Target, a C-type lectin domain-containing protein from Diabrotica: MLCQLNNMTNKISVILFFFVLIWKENAVEGNVSNFPTITLVQNTKPSIPNLITFGNSVYYIGHTFQGCWLEAMLHCKSLNMDLVSIETREENDFLYHKMKEYFGNGPEYWFWTSGTKLQNRWVWMGKGRPVNYYNWYPRQPDNAGNKENCIEVRYNWQAGIRWNDRNEHDSGLHALCEAEILKPVAEIVNIGCNSTNSIPIL

Starting design, an 84-residue minibinder: SNEELKKATKETVELLAGMSDEEQEKVLRAMAREAAKRTGDELLKKLAEVYVAAKEEFRGDPKMMKDFQSILQNFFRILMEEMQ

Co-folded model of the target and the binder:
Amino acid sequence: MLCQLNNMTNKISVILFFFVLIWKENAVEGNVSNFPTITLVQNTKPSIPNLITFGNSVYYIGHTFQGCWLEAMLHCKSLNMDLVSIETREENDFLYHKMKEYFGNGPEYWFWTSGTKLQNRWVWMGKGRPVNYYNWYPRQPDNAGNKENCIEVRYNWQAGIRWNDRNEHDSGLHALCEAEILKPVAEIVNIGCNSTNSIPIL
Amino acid sequence: SNEELKKATKETVELLAGMSDEEQEKVLRAMAREAAKRTGDELLKKLAEVYVAAKEEFRGDPKMMKDFQSILQNFFRILMEEMQ
């Protein structure tokens, strides 16, 4: 009886947590604090085994992941990273070099980026900035079926990294993640650091 | 705990998947309205935690994984509509 009551209490608590969160303005004061706040223990977060650095960024080639754009974004976010934003030719060429070290002359690989079409403009969602550097495949973006709202990049060992627009619901693409290496804000404002290519993880 | 999150995620997916499409849409929209009051980074981190828990819990259960993926996509679509 107590085990059954505890099990039902846990189920009810989860549902009430979502409903109380939804109707927060109508909740009794302090009531939200009594539901299980699901605090994920950070020590269960996957480690990032191979960090690749360029400038003030670290990158992770998530080739064991496959999914749609939203899943790829959440996968990177679970690592305290974002889907990559490729803002310069130099960044694009660096990533190609590292992917070639990793994949060699293997088959073509496809990766989601943070590139998203908002109001007919391409934006890097990971950085919150417009896309100004482009490296499309020929005839891209083509918006096939009027449903291609995200940027994928394709690694090709001969051609390098080239971009394609893709339906964000298409599954089976890998994730390419990026995070910034940041110094304390006061130092960043005063110093403009070139010397911090050492890797602090997350 | 991670086991509590997995269990809560499974129960939530089962409840939502058992609703009609119309009922699910109404519930997800109410949830999205409350979620839209938070910062985008805070929300995405919470969604990422749920996503990882779901991937672990539904490993080997393709039906539950498909139901979860559908619900997640619907929630995100509705959230984008509510944030306009």

The site has two main parts. On a hydrophobic helix near the target's N-terminus, Ile15 and Phe18 meet binder Leu15, Thr12 and Met31. A second helical stretch, target Trp69 to Ser78, lies against binder helices 3 and 4, presenting nonpolar Leu70, Met73 and Leu74 alongside charged Glu71 and Lys77. All structures and effects described here are computed predictions, and no binding was measured. Each mutant is made from, and compared with, the baseline, which is the best design up to that point.

Following Leu47Trp, the binder is predicted to bind the target far less tightly. Leu47, in binder helix 3, rests against target Leu74, whereas the mutant cannot be placed reliably on the target. The indole ring is probably too bulky for a space that accommodates leucine. The starting design remains the baseline.

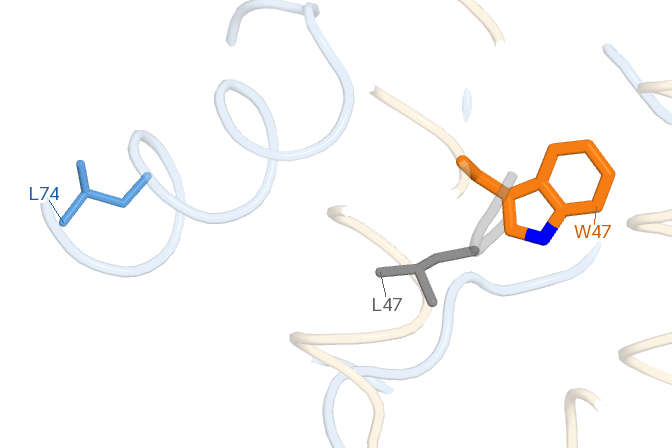
Leu47Trp beside target Leu74, with the old side chain in gray, the new one in orange and target residues in blue. The close-ups each come from a single predicted structure, whose polar contacts are dashed; only those that persist from model to model count as bonds in the text.

In the presence of Tyr51Phe, modelled binding appears greatly diminished. Tyr51 of binder helix 3 lies against target Glu71 and Leu74, and with phenylalanine no dependable binding mode emerges. Only the hydroxyl is removed, which suggests that a polar tip on the ring matters next to the glutamate. Tyrosine is kept.

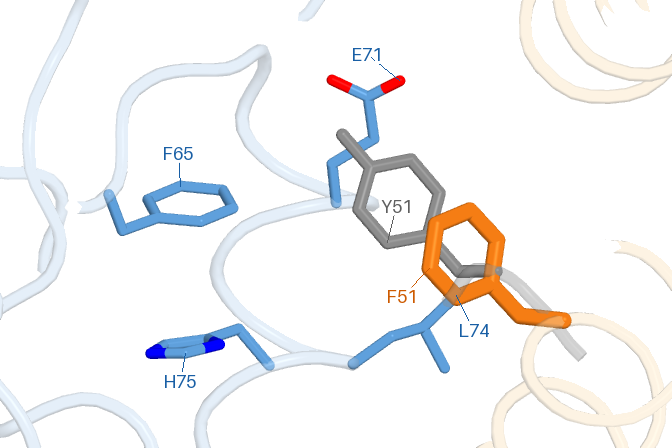
Tyr51Phe with target Phe65, Glu71, Leu74 and His75.

The affinity of the Met31Leu+Lys45Glu mutant is estimated to be far lower than that of the baseline. Met31 in binder helix 2 contacts target Phe18, while Lys45 in helix 3 only grazes target Lys77. The mutant has no well-defined placement and is dropped. Branched leucine may fit less well than flexible methionine, or the charge reversal may disturb its surroundings, but the two effects cannot be separated.

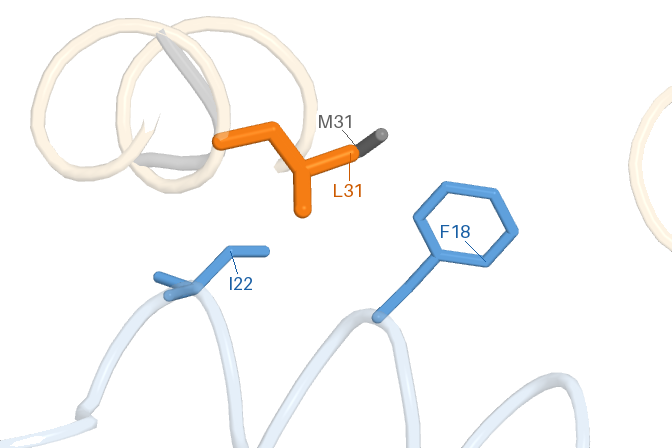
Met31Leu, superimposed on the earlier design's pose, with target Phe18 and Ile22.

Carrying Leu43Val, the binder forms an interaction predicted to be stronger than that of the baseline. Leu43 in binder helix 3 has no consistent partner on the target, whereas valine settles against target Trp23 on the N-terminal helix. Its compact, beta-branched shape seems to suit the indole better than the longer leucine does. This mutant becomes the baseline.

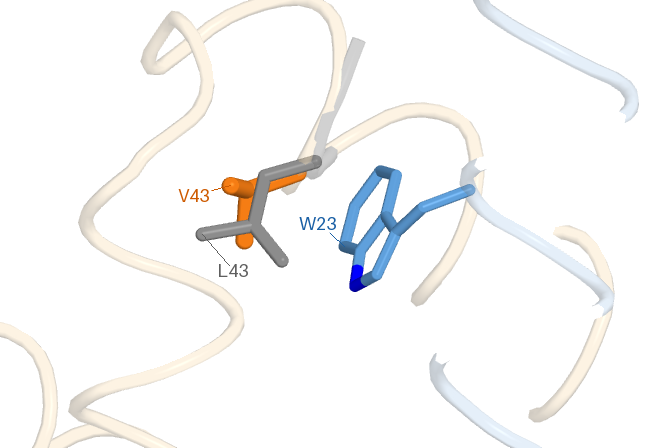
Leu43Val and target Trp23, with the previous binder superimposed on the mutant's pose.

Computed binding with Leu44Asp+Val52Thr worsens sharply. Both positions are in binder helix 3, where Leu44 lies across target Met73 and Lys77 and Val52 makes only marginal contact with target Ser78. The mutant yields no reliable complex. Burying a carboxylate against methionine could cost more than any attraction to the lysine repays, although Val52Thr may also contribute. Neither mutation is retained.

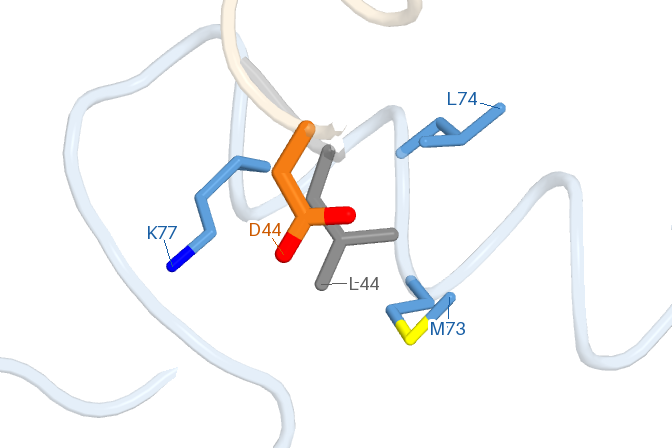
Leu44Asp, superimposed on the earlier design's pose, with target Met73, Leu74 and Lys77.

With Thr9Tyr+Glu34Ile, the binder is expected to bind the target less readily. Binder Thr9 (helix 1) and Glu34 (helix 2) only brush target Phe18 and Val20, respectively; the tyrosine instead meets target Leu21, and the isoleucine target Phe19. The binder also shifts. Its Leu15, Met31 and Val50 gain contacts with target Val14, Phe18 and Ile22, respectively, but its Leu15 and Leu16 leave target Ile15, and its Val27 leaves target Ile12. The new hydrophobic contacts apparently do not make up for those displaced, and the baseline stands.

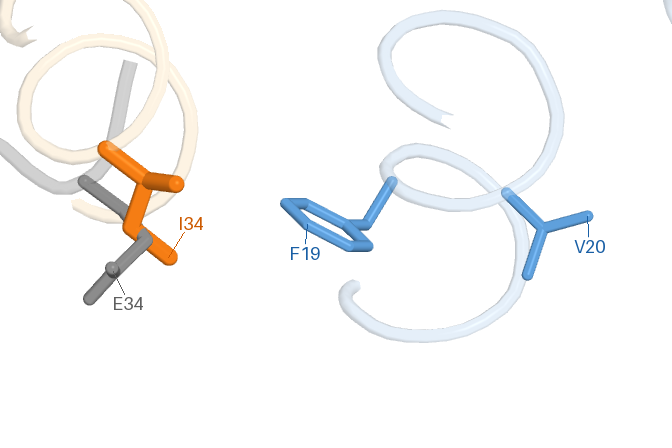
Glu34Ile with target Phe19 and Val20.

Following Val43Ala, the binder is predicted to hold the target much less tightly. The contact with target Trp23 disappears, presumably because a single methyl group cannot reach the ring, and a new hydrogen bond from binder Gln73 to target His169 does not compensate. Since leucine also fares worse than valine, the position seems to need a particular size and shape. Val43 stays.

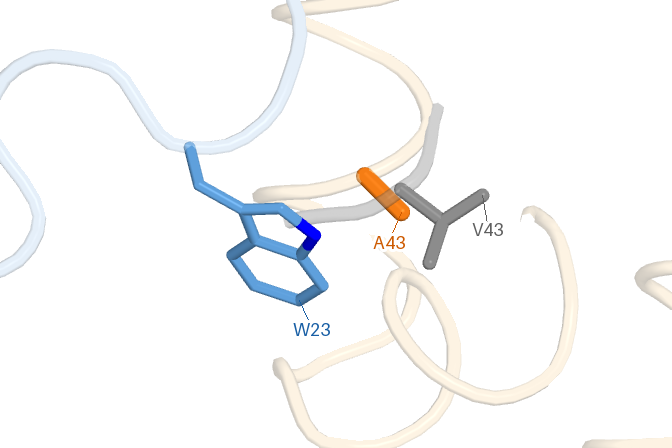
Val43Ala beside target Trp23.

In the presence of Gln69Met, predicted binding appears enhanced. Gln69 in binder helix 4 both touches target Glu71 and hydrogen-bonds to it. Methionine keeps the packing but gives up the bond, and binder Tyr51 now donates one to that glutamate. Binder Glu34 and Val50 also gain contacts with target Phe19 and Ile22, while binder Val27 loses target Ile12. A plausible reading is that methionine covers the glutamate's aliphatic stem and leaves its carboxylate to the tyrosine. Gln69Met joins Leu43Val in the baseline.

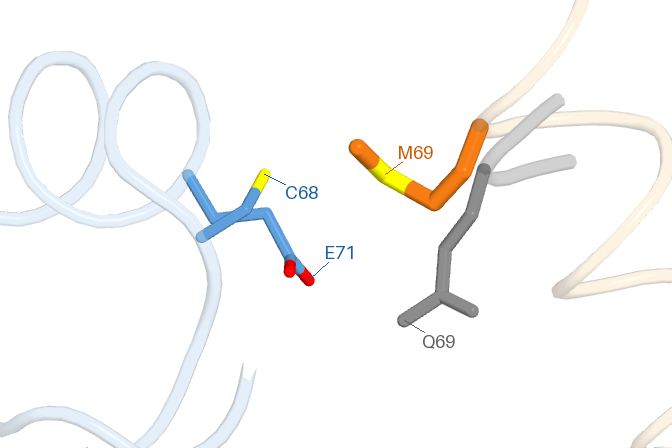
Gln69Met with target Cys68 and Glu71.

The Leu72Phe mutant's affinity is estimated to be far below that of the baseline. Leu72 in binder helix 4 sits against target Leu70, and with phenylalanine the binder's position becomes uncertain. As at binder position 47, a rigid aromatic ring probably overfills a close fit between leucines. The mutation is discarded.

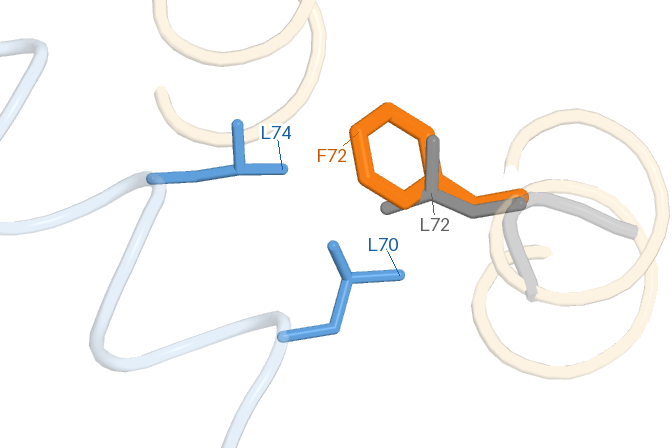
Leu72Phe, superimposed on the earlier design's pose, with target Leu70 and Leu74.

Carrying Asp41Tyr, the binder forms a much weaker modelled interaction than the baseline does. Asp41 in binder helix 3 makes a salt bridge with target Lys77, which neutral tyrosine cannot reproduce, and the mutant has no trustworthy placement. Loss of the charge pair is a likely cause, though added bulk may play a part. Aspartate is retained.

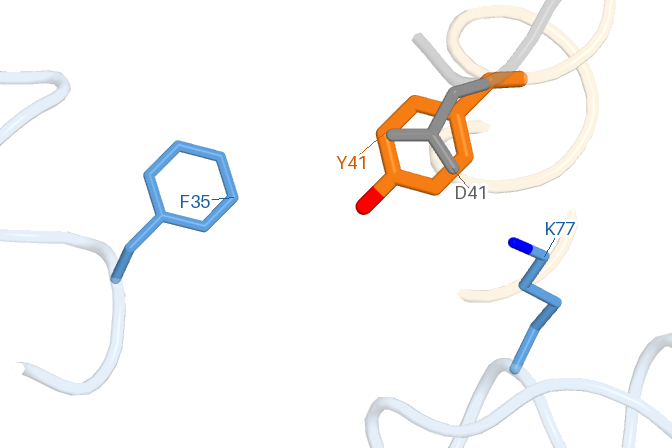
Asp41Tyr with target Phe35 and Lys77.

Predicted binding with Gly40Leu+Val50Phe improves. In binder helix 3, Gly40 has no lasting target contact, and leucine extends from there to Met125 in a target loop. Binder Val50 touches target Phe18 and Ile22, whereas phenylalanine engages Ile22 alone. Elsewhere, binder Val27 regains target Ile12, while binder Thr12 and Phe76 lose target Phe18 and Met73, respectively. The larger side chains may bury more nonpolar surface, but neither can be credited individually. Both enter the baseline.

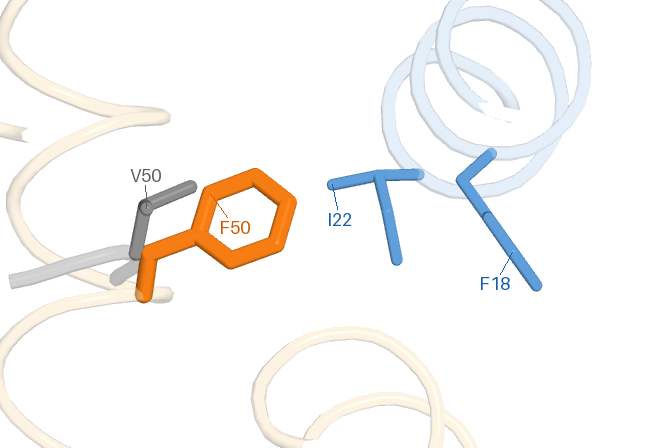
Val50Phe with target Phe18 and Ile22.

With Leu15Val, the binder is expected to bind the target about as readily as before. Either side chain at this position in binder helix 1 contacts target Ile15, so the spot appears to tolerate a shorter aliphatic residue. The baseline keeps leucine.

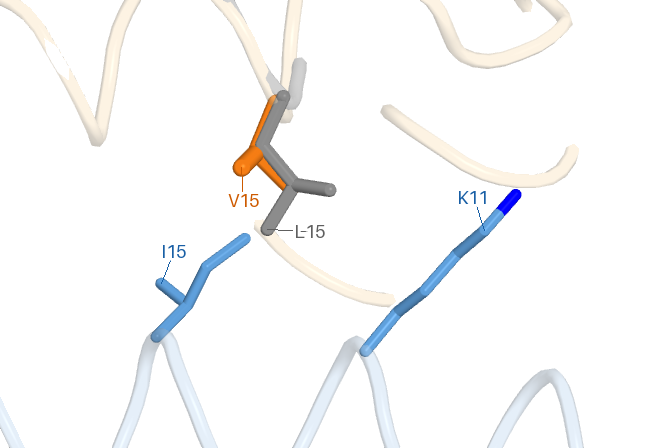
Leu15Val with target Lys11 and Ile15.

Following Lys45Gln, the binder is predicted to bind about as tightly as the baseline. The glancing contact between binder Lys45 and target Lys77 disappears, as do those of binder Glu23 with target Met8 and binder Val27 with target Ile12. The positive charge at this peripheral position thus seems dispensable, but the mutation offers no clear gain and is not carried forward.

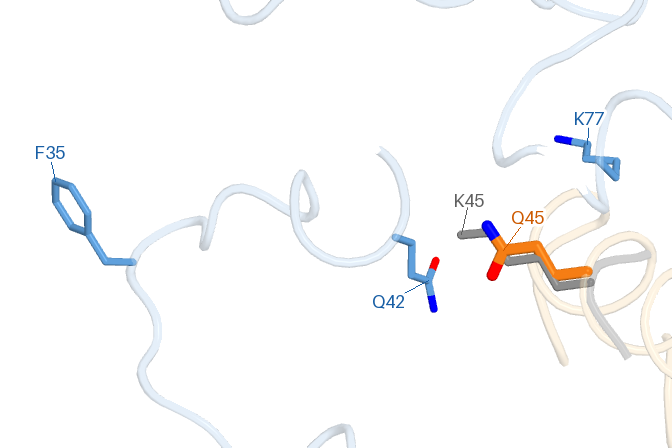
Lys45Gln with target Phe35, Gln42 and Lys77.

In the presence of Asp41Tyr, now on the baseline containing Leu40 and Phe50, computed binding again appears greatly diminished. Binder Asp41 pairs with target Lys77 while lying near the like-charged target Asp82. Tyrosine removes that potential repulsion but scarcely reaches the lysine. The salt bridge seems to be worth more than the nearby negative charge costs, and aspartate stays.

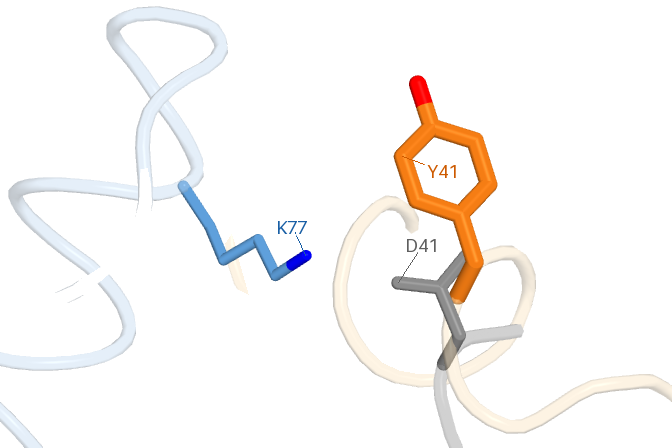
Asp41Tyr beside target Lys77.

The affinity of the Val43Ile+Leu44Val mutant is estimated to be lower than that of the baseline. Binder residue 43 still meets target Trp23, and residue 44 still meets target Met73 and Lys77. Binder Thr12 and Phe50 gain contact with target Phe18, and binder Lys45 with target Lys77, while binder Val27 loses target Ile12. These contacts do not explain the decline, which could stem from either mutation. Neither is adopted.

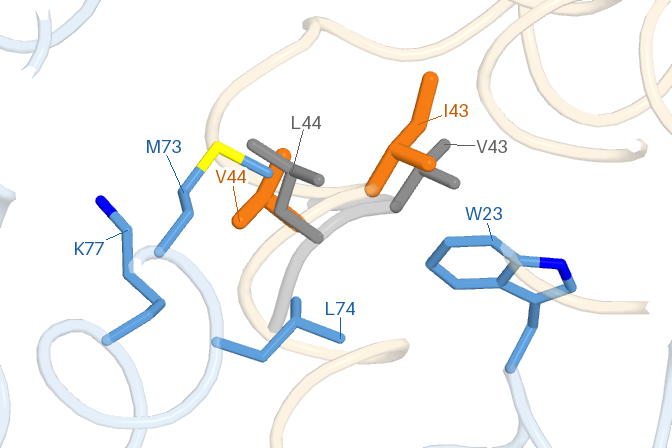
Val43Ile+Leu44Val with target Trp23, Met73, Leu74 and Lys77.

The best design overall, predicted to bind far better than the start, carries Gly40Leu+Leu43Val+Val50Phe+Gln69Met: SNEELKKATKETVELLAGMSDEEQEKVLRAMAREAAKRTLDEVLKKLAEFYVAAKEEFRGDPKMMKDFMSILQNFFRILMEEMQ

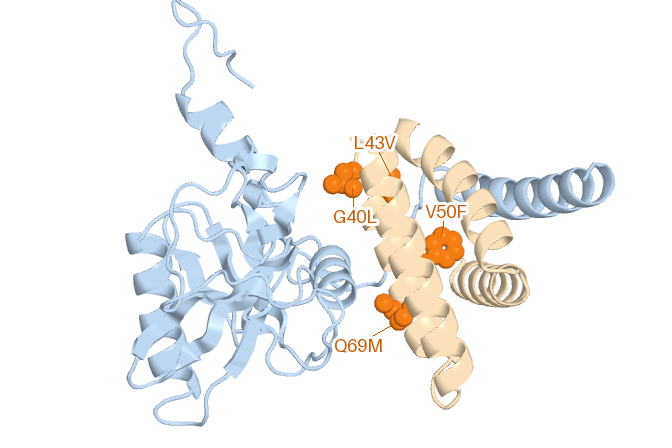
The whole final complex, with the target in pale blue, the binder in pale orange and side chains that differ from the start as orange spheres.

The predictions favor a closely fitted hydrophobic face on binder helices 3 and 4, with Leu44, Leu47, Ala48, Leu72 and Phe76 covering the target surface around Leu70, Met73 and Leu74. Two polar interactions accompany it: binder Asp41 pairs with target Lys77, and the hydroxyl of binder Tyr51 bonds to target Glu71, against which methionine is preferred to glutamine at binder position 69. On the target's N-terminal helix, Trp23 is best matched by valine at binder position 43, while Ile15 accepts leucine or valine at binder position 15. Binder Leu40 and Phe50, reaching target Met125 and Ile22, are favored as a pair.

The predictions argue against bulky aromatics at binder positions 47 and 72, tyrosine in place of the acid at 41, loss of the hydroxyl at 51, and alanine or leucine at 43. They also caution against replacing binder Leu44 or Met31, and against added hydrophobic residues that shift the binder on the target, although that evidence comes only from paired mutations.